# Reading a minibinder's interface with MraZ

The surface this binder covers on MraZ, a transcriptional regulator from Bacteroidota, spans strands, loops and flanking helices, mixing aromatic and aliphatic side chains with charged ones. The binder has 66 residues in three helices.

Target sequence: MVFTSTYECKIDDKGRLALPGKLKAELMPVLADGFILKRSVFSPCLELWPKKEWDKTLTRINALTRFSRENAKMVRAFLAGVKQVDLDGTGRINIPNDLIIFAGIQKTVVIASQISIIEIWDKSKYEEEVSIANDVEFAQMVENILGGLEPDNTI

Starting binder: SEEEEEEEEQLEEALEILLDHMELYGFSPRQRRFIRRMFDQGYGFDDLIAAAQRIAIANRRQQQQQ

The two are predicted to dock like this:
């Protein structure tokens, strides 16, 4: 996974976040479609999705029956905090308070553009996540699961 | 049974949704393969998501080292 660009900006007292001009320009083709803001499945941050991309995923989720406890867990994680948002006339999005609380957003925000998803982080949490640390236990788990199969005997 | 086959198909589709989401988020093919193997070994979605979260942290830390 590679972050392609990052931006620093501030949230105002009313929970509004002005998208950086370069990012807004990159989003121009999908701007009229609107956006979805939600809790990230993978990180303690928010995900901003173009509505059209989210609708593809939502259609697949809605086709699942929820009689399985395991499917319900996955669906709950994916739908956590989903809100439709639009840019206002000044190029801002309004971040709902429950999402501000989830992400721990205080004042300064980092926007990290992934391949297709935009992350919105509290700056302090972002810097904590990217600090250098050794994770020997996780590396061992990866080796236990993949080591016998890499270089890989898979078909 | 038909109910077991339908449940397995639903679990497989849920996994594919998770893996496709991981791809959009920039996870590598190897990382997505790791999650699939956990699924094949019987890990539940709570465990799959927790592992993906650990991978995301490691990816960010590795990017800072490069």

Every structure here, and every verdict on whether binding rises, falls or holds, is computed rather than measured. Each candidate is made from the current lead, initially the starting binder, and its mutations carry forward only if it takes the lead.

## M22F/R37V/F45I/R61M

Suppose we introduce M22F/R37V/F45I/R61M: what happens to binding? Predicted binding falls sharply.

In the current lead, binder M22 rests on target F42, R37 on target L149, and F45 on target E70 and M74, while binder R61 hydrogen-bonds to the target's S131 backbone. The candidate cannot be placed reliably on MraZ, so its contacts offer no explanation.

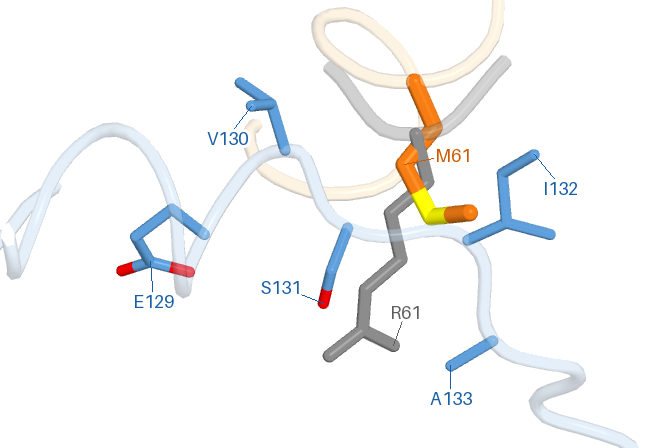
R61M, overlaid on the earlier pose, with the old side chain gray, the new one orange and target E129 through A133 blue. In every panel, a dashed line is a polar contact in that particular model; the description keeps to bonds found in a majority of the models.

## E13A/H21Y

Does binding survive E13A/H21Y intact? Yes, it is predicted to stay about level, and the current lead remains.

In helix 1, Y21 keeps histidine's hydrogen bond to target E47, adds one to target K38 and reaches target V41 and I117. Binder A13, however, gives up a salt bridge to target R60. A gain and a loss may be cancelling.

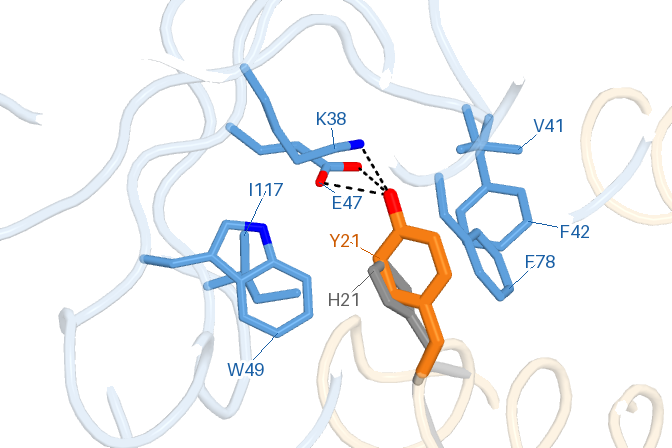
H21Y among target K38, F42, E47, W49 and F78.

## Q10K/R37Q/A51Y/A52F

Any binding penalty from Q10K/R37Q/A51Y/A52F? Yes, a large one is predicted.

Binder Q10 originally hydrogen-bonds to target T65, while the two helix 3 alanines face target F138 and F42. Aromatic rings may not fit there, but without a trustworthy model of this complex, that is a guess.

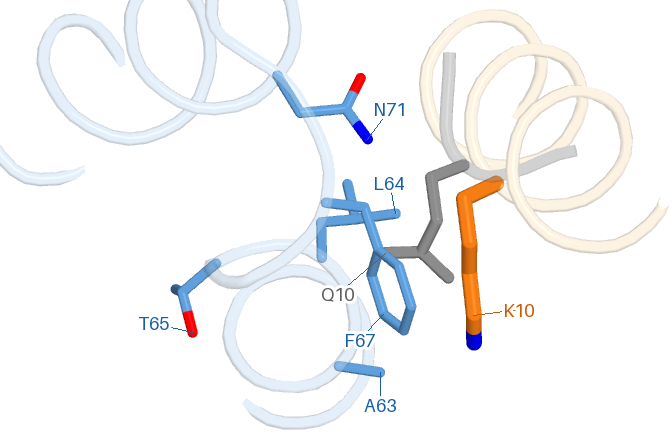
Q10K near target L64, T65 and N71.

## L18F/Q64A

What happens to binding with L18F/Q64A? Predicted binding increases, and this candidate becomes the current lead.

In helix 1, F18 keeps leucine's contact with target F42 and trades target F78 for M74. Near the binder's end, A64 meets target V130 as glutamine did. Binder H21 also gains target V41, and binder R37 pairs with target E150. A ring plausibly fills the hydrophobic patch better, though neither mutation is tested alone.

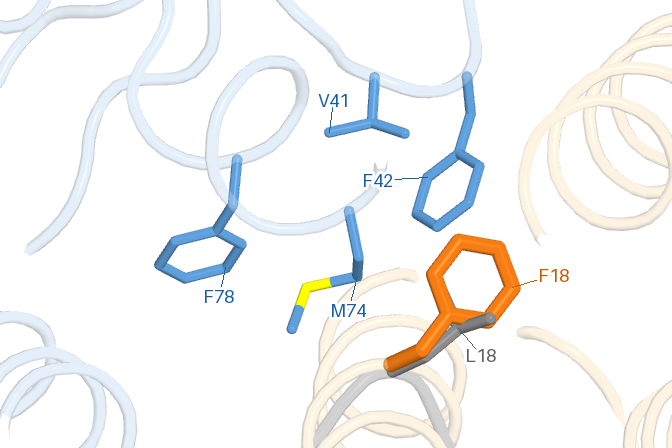
L18F beside target V41, F42, M74 and F78.

## F45I/R54N

Does binding survive F45I/R54N intact? No, it is predicted to weaken.

In helix 3, I45 retains the contacts with target E70 and M74. Binder N54 still lies against target F138 but, being neutral, loses the salt bridge to target D135, a plausible part of the cost.

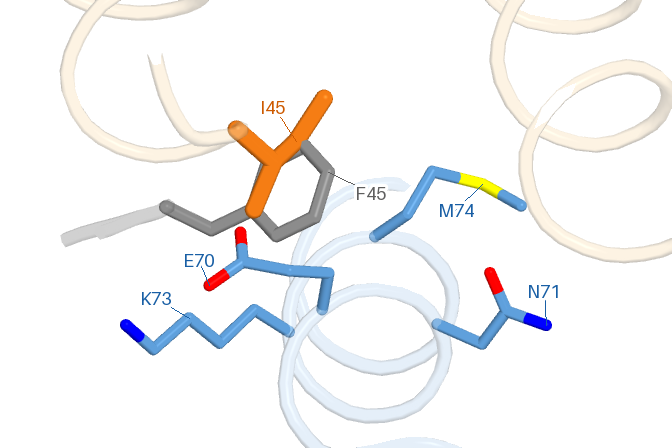
F45I with target E70, N71, K73 and M74.

## A56G/R60L

Is there a penalty for A56G/R60L? Yes, modelled binding drops.

Binder G56 loses alanine's light contact with target F42 and S43, and glycine may loosen helix 3. Binder L60 stays on target W121, Y126 and V130 but no longer pairs with target E119. The two effects cannot be separated here.

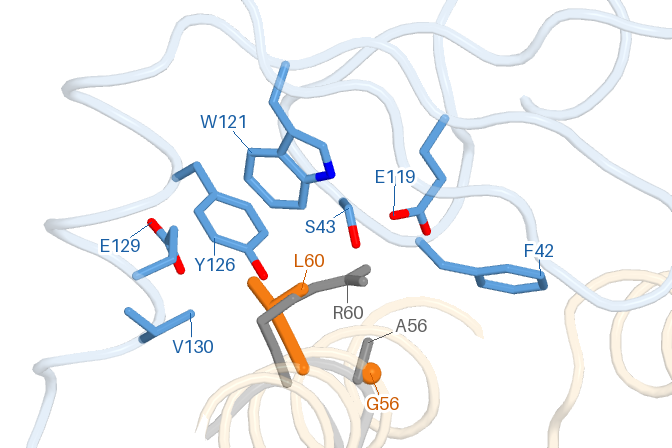
R60L and A56G with target F42, S43, E119 and W121.

## D20P/R33I

If we make D20P/R33I, how does binding respond? It is expected to decrease.

Binder D20 loses its salt bridge to target R60, and binder R33 its bridge to target E150. Binder E13 also lets go of target R60, perhaps because proline, lacking a backbone NH, distorts helix 1.

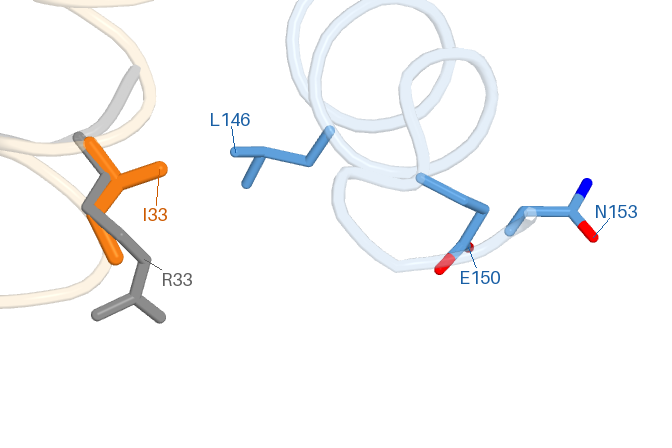
R33I near target L146, E150 and N153.

## A14V/F45Y

Does binding come through A14V/F45Y unharmed? No, the prediction is weaker binding.

Binder V14 presses on target L64, N71 and M74, which alanine only grazes, and binder Y45 keeps phenylalanine's partners. Meanwhile binder I17 loses target I61, and binder H21 loses target V41. The added bulk may nudge helix 1 out of place.

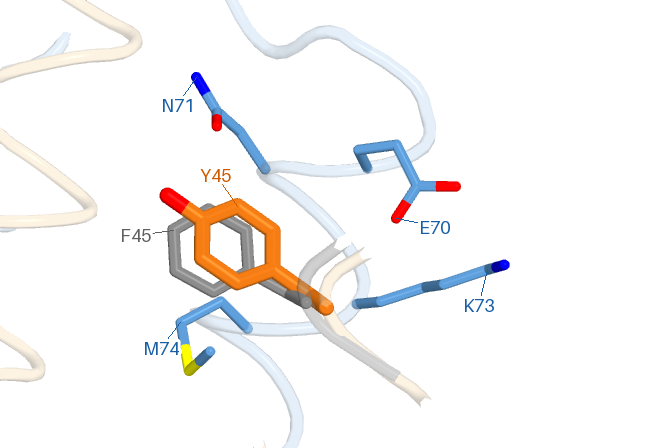
F45Y beside target E70, K73 and M74.

## F34M/R54K/A56F/R60Q

Any cost to F34M/R54K/A56F/R60Q? Yes, a heavy one in predicted binding.

In helix 2, F34 spans target F138, V142, I145 and L146, whereas methionine holds only the last. Binder K54 and Q60 lack the salt bridges to target D135 and E119, so even keeping a charge need not keep a pairing. Binder F56 gains target S43, Q114 and E119 but may crowd binder Y25, which loses its hydrogen bond to that glutamate.

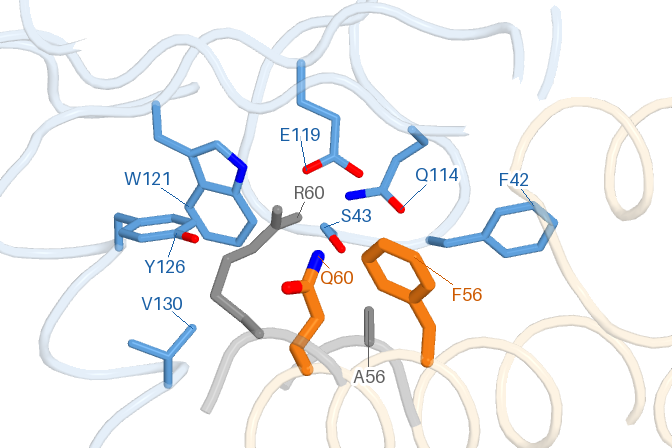
R60Q and A56F among target S43, Q114, E119 and W121.

## A14V/H21V/M38L/A56S

What does A14V/H21V/M38L/A56S do to binding? Computed binding falls steeply.

Binder V21 still touches target F42, W49 and F78, but its side chain cannot hydrogen-bond to target E47. Binder V14 again adds bulk, L38 remains marginal, and S56 gains a hydrogen bond to target S43. Losing the polar ring at binder position 21 is a reasonable suspect, though not an isolated one.

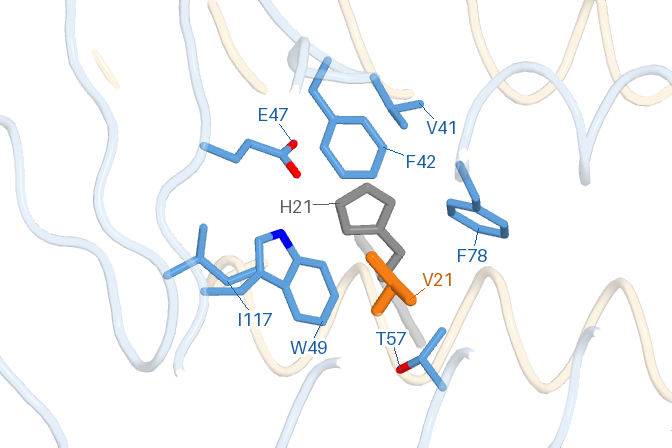
H21V amid target F42, E47, W49 and F78.

## E16W/G26N/F34Y/R37I

Does binding survive E16W/G26N/F34Y/R37I intact? No, it weakens in the model.

Binder W16 only skims target R60, as glutamate does, and binder N26 gains target I115. In helix 2, Y34 loses target F138 and I145, while binder I37 forfeits the salt bridge to target E150. That helix probably sits less snugly, with a hydroxyl ill suited to its greasy patch.

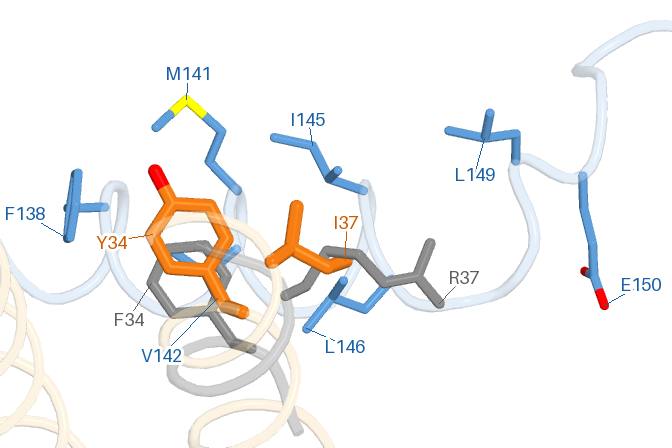
F34Y and R37I facing target F138, I145, L146 and E150.

## L11E/E16Q/H21Y/R60T

Any binding penalty from L11E/E16Q/H21Y/R60T? None; the prediction is a bonus, and this candidate becomes the current lead.

Binder Y21 again hydrogen-bonds to target K38 and E47 while its ring lies among target F42, W49, F78 and I117. Binder E11 and Q16 stay peripheral. Binder T60 keeps target W121 and Y126 without the bridge to target E119, so that bridge appears dispensable here.

Tyrosine seems to suit this partly aromatic, partly charged pocket. Unlike the earlier H21Y candidate, this one retains binder E13, which may explain the difference, although other mutations differ too.

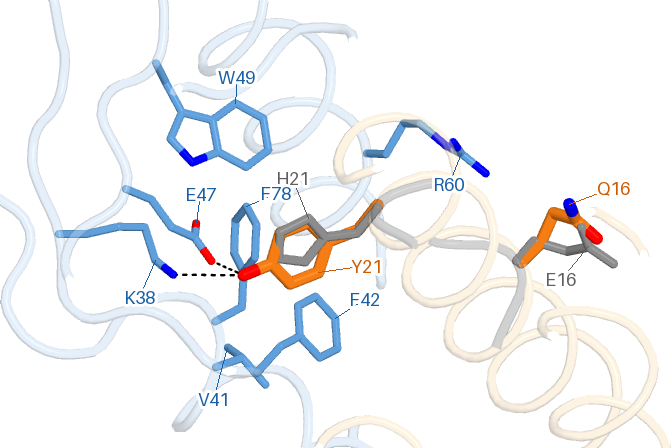
H21Y and E16Q with target K38, F42, E47, W49 and R60.

## F27Q/A58I

Suppose we try F27Q/A58I: where does binding go? Down, according to the prediction.

The binder's loop residue F27 leans on target F42, which glutamine hardly reaches. Binder I58 gains target F138, but that apparently does not make up for the lost aromatic contact.

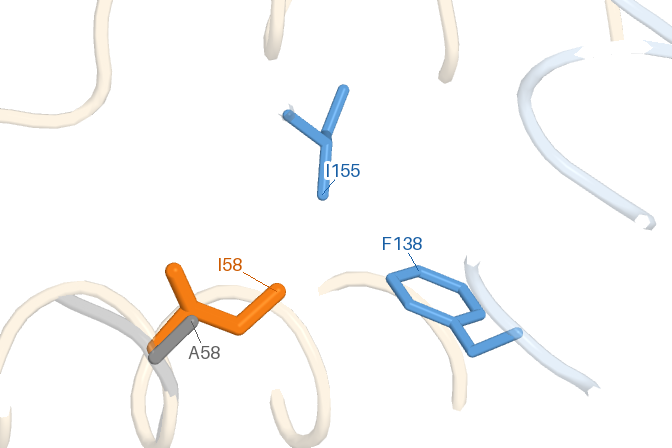
A58I near target F138 and I155.

## Q41S/R61F

Does binding hold up under Q41S/R61F? No, it is predicted to decline.

Binder R61 hydrogen-bonds to target N134 and the target's I132 backbone. Phenylalanine lies against the same loop but cannot supply those bonds, which likely matters more than binder S41 losing a glancing contact with target I145.

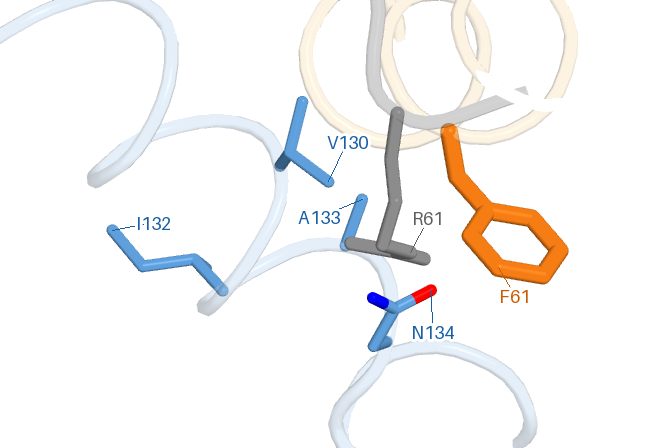
R61F beside target V130, I132, A133 and N134.

## E7P/R54L

Is there a price for E7P/R54L? Yes, predicted binding is lower.

Binder L54 keeps target F138 but loses the salt bridge to target D135, echoing R54N. Binder P7 drops faint contacts with target R66 and S68 and may also unsettle helix 1.

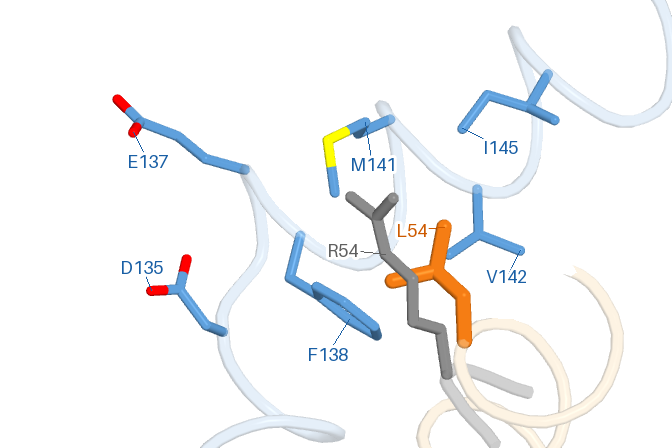
R54L with target D135, F138 and M141.

## Y25R/R54A

What happens to binding after Y25R/R54A? It is computed to decrease.

Binder R25 replaces tyrosine's hydrogen bonds to target S40 and E119 with salt bridges to target E47 and E119. Those look attractive, but burying a charge costs hydration. Binder A54 also abandons target D135, so either mutation could be responsible.

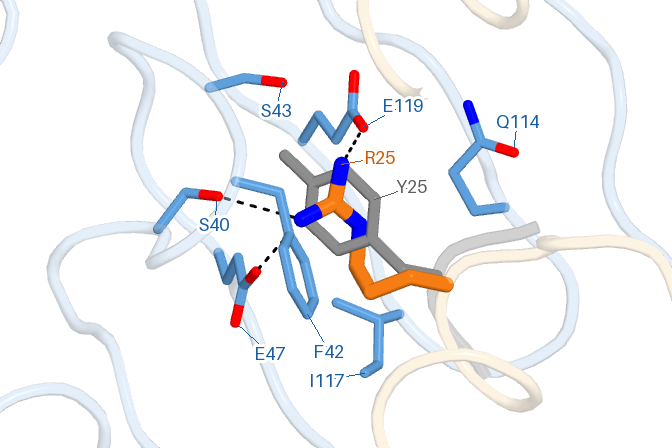
Y25R among target S40, F42, E47 and E119.

## F27Y/Q31A

Does binding survive F27Y/Q31A intact? No, it is predicted to weaken greatly.

Binder Y27 still meets target F42, while in helix 2, A31 loses glutamine's packing and hydrogen bond with target I155. That loss or an awkwardly placed hydroxyl may contribute, but the contacts do not fully explain so large a drop.

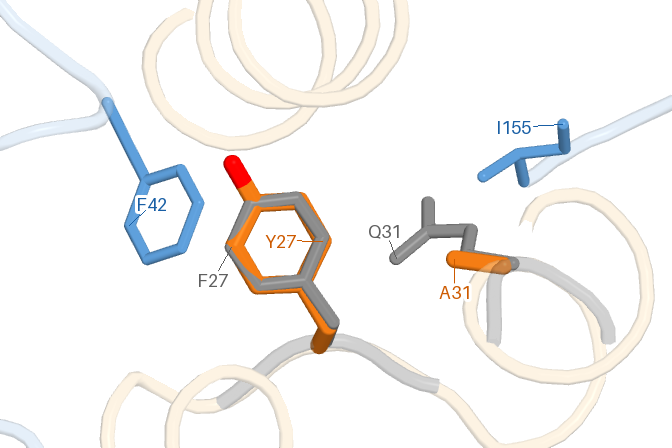
F27Y and Q31A with target F42 and I155.

## E11S/L24I/Y25F/Q31M

Any penalty from E11S/L24I/Y25F/Q31M? Yes, modelled binding suffers badly.

Without a hydroxyl, binder F25 cannot hydrogen-bond to target S40 and E119. Binder I24 loses target E53 and a backbone hydrogen bond with target S116, and binder M31 releases target I155. Binder S11 stays marginal. The polar losses probably add up.

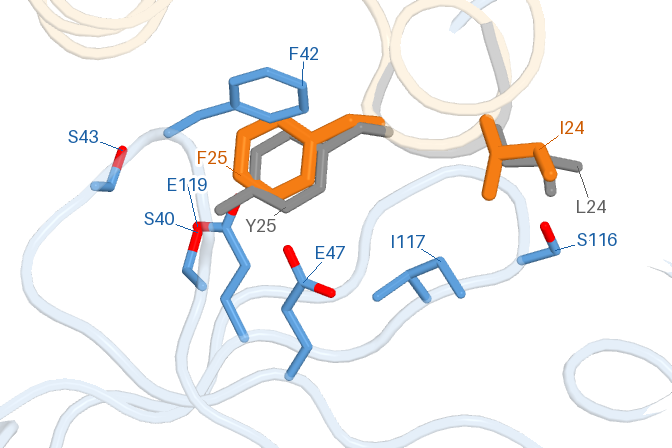
Y25F and L24I near target S40, S116, I117 and E119.

## L24M/Q31D

If we introduce L24M/Q31D, what happens to binding? Predicted binding decreases.

Binder M24 preserves leucine's contacts, whereas binder D31 loses target I155. Aspartate is shorter than glutamine and cannot donate its hydrogen bond, making it the likelier cause.

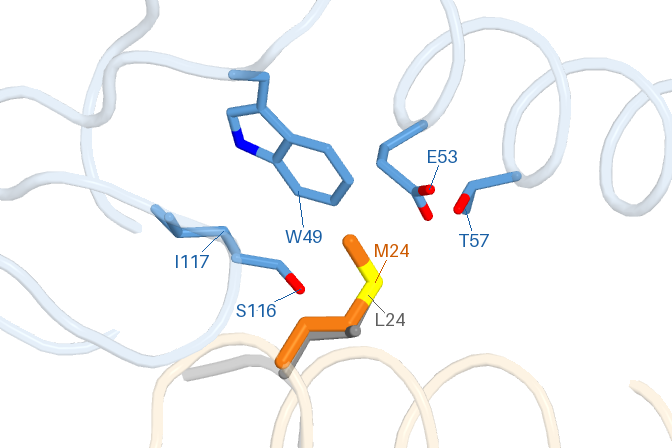
L24M beside target W49, E53, S116 and I117.

## What the predictions favor

The best design carries L11E/E16Q/L18F/H21Y/R60T/Q64A. It is predicted to bind far better than the start, with a confidently modelled interface.

Final binder: SEEEEEEEEQEEEALQIFLDYMELYGFSPRQRRFIRRMFDQGYGFDDLIAAAQRIAIANTRQQAQQ

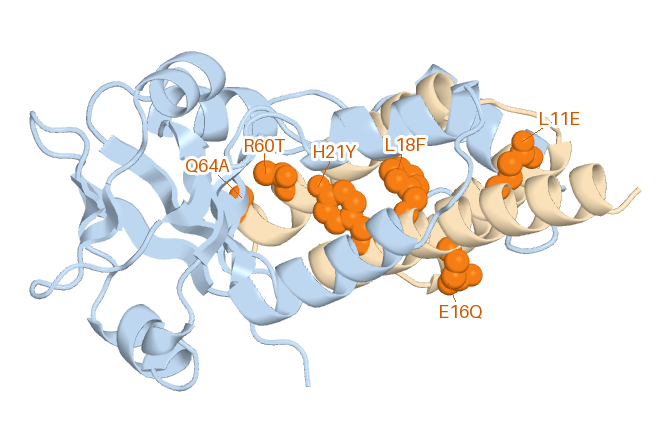
The final complex, with the target pale blue, the binder pale orange and side chains that differ from the start as orange spheres.

Because mutations come in groups, these preferences are inferences. The predictions favor surrounding target F42 with hydrophobic side chains: binder F18, Y21, M22, Y25 and F27. Tyrosines suit positions 21 and 25, where their hydroxyls can reach the target's polar groups. Binder L24 covers target W49 and I117, and binder F34 supplies a nonpolar ring for the target helix running from F138 to L146.

Around this core, they favor acidic binder residues at 13 and 20 facing target R60, arginine at 33 and 54 facing target E150 and D135, and hydrogen-bond donors at binder Q31 and R61. Binder position 60 can do without its charge.

They disfavor candidates that put proline or glycine into helices, enlarge binder alanines 14, 51, 52, 56 or 58, replace binder F27, F34 or F45, or trade a well-placed hydrogen bond for bulk alone.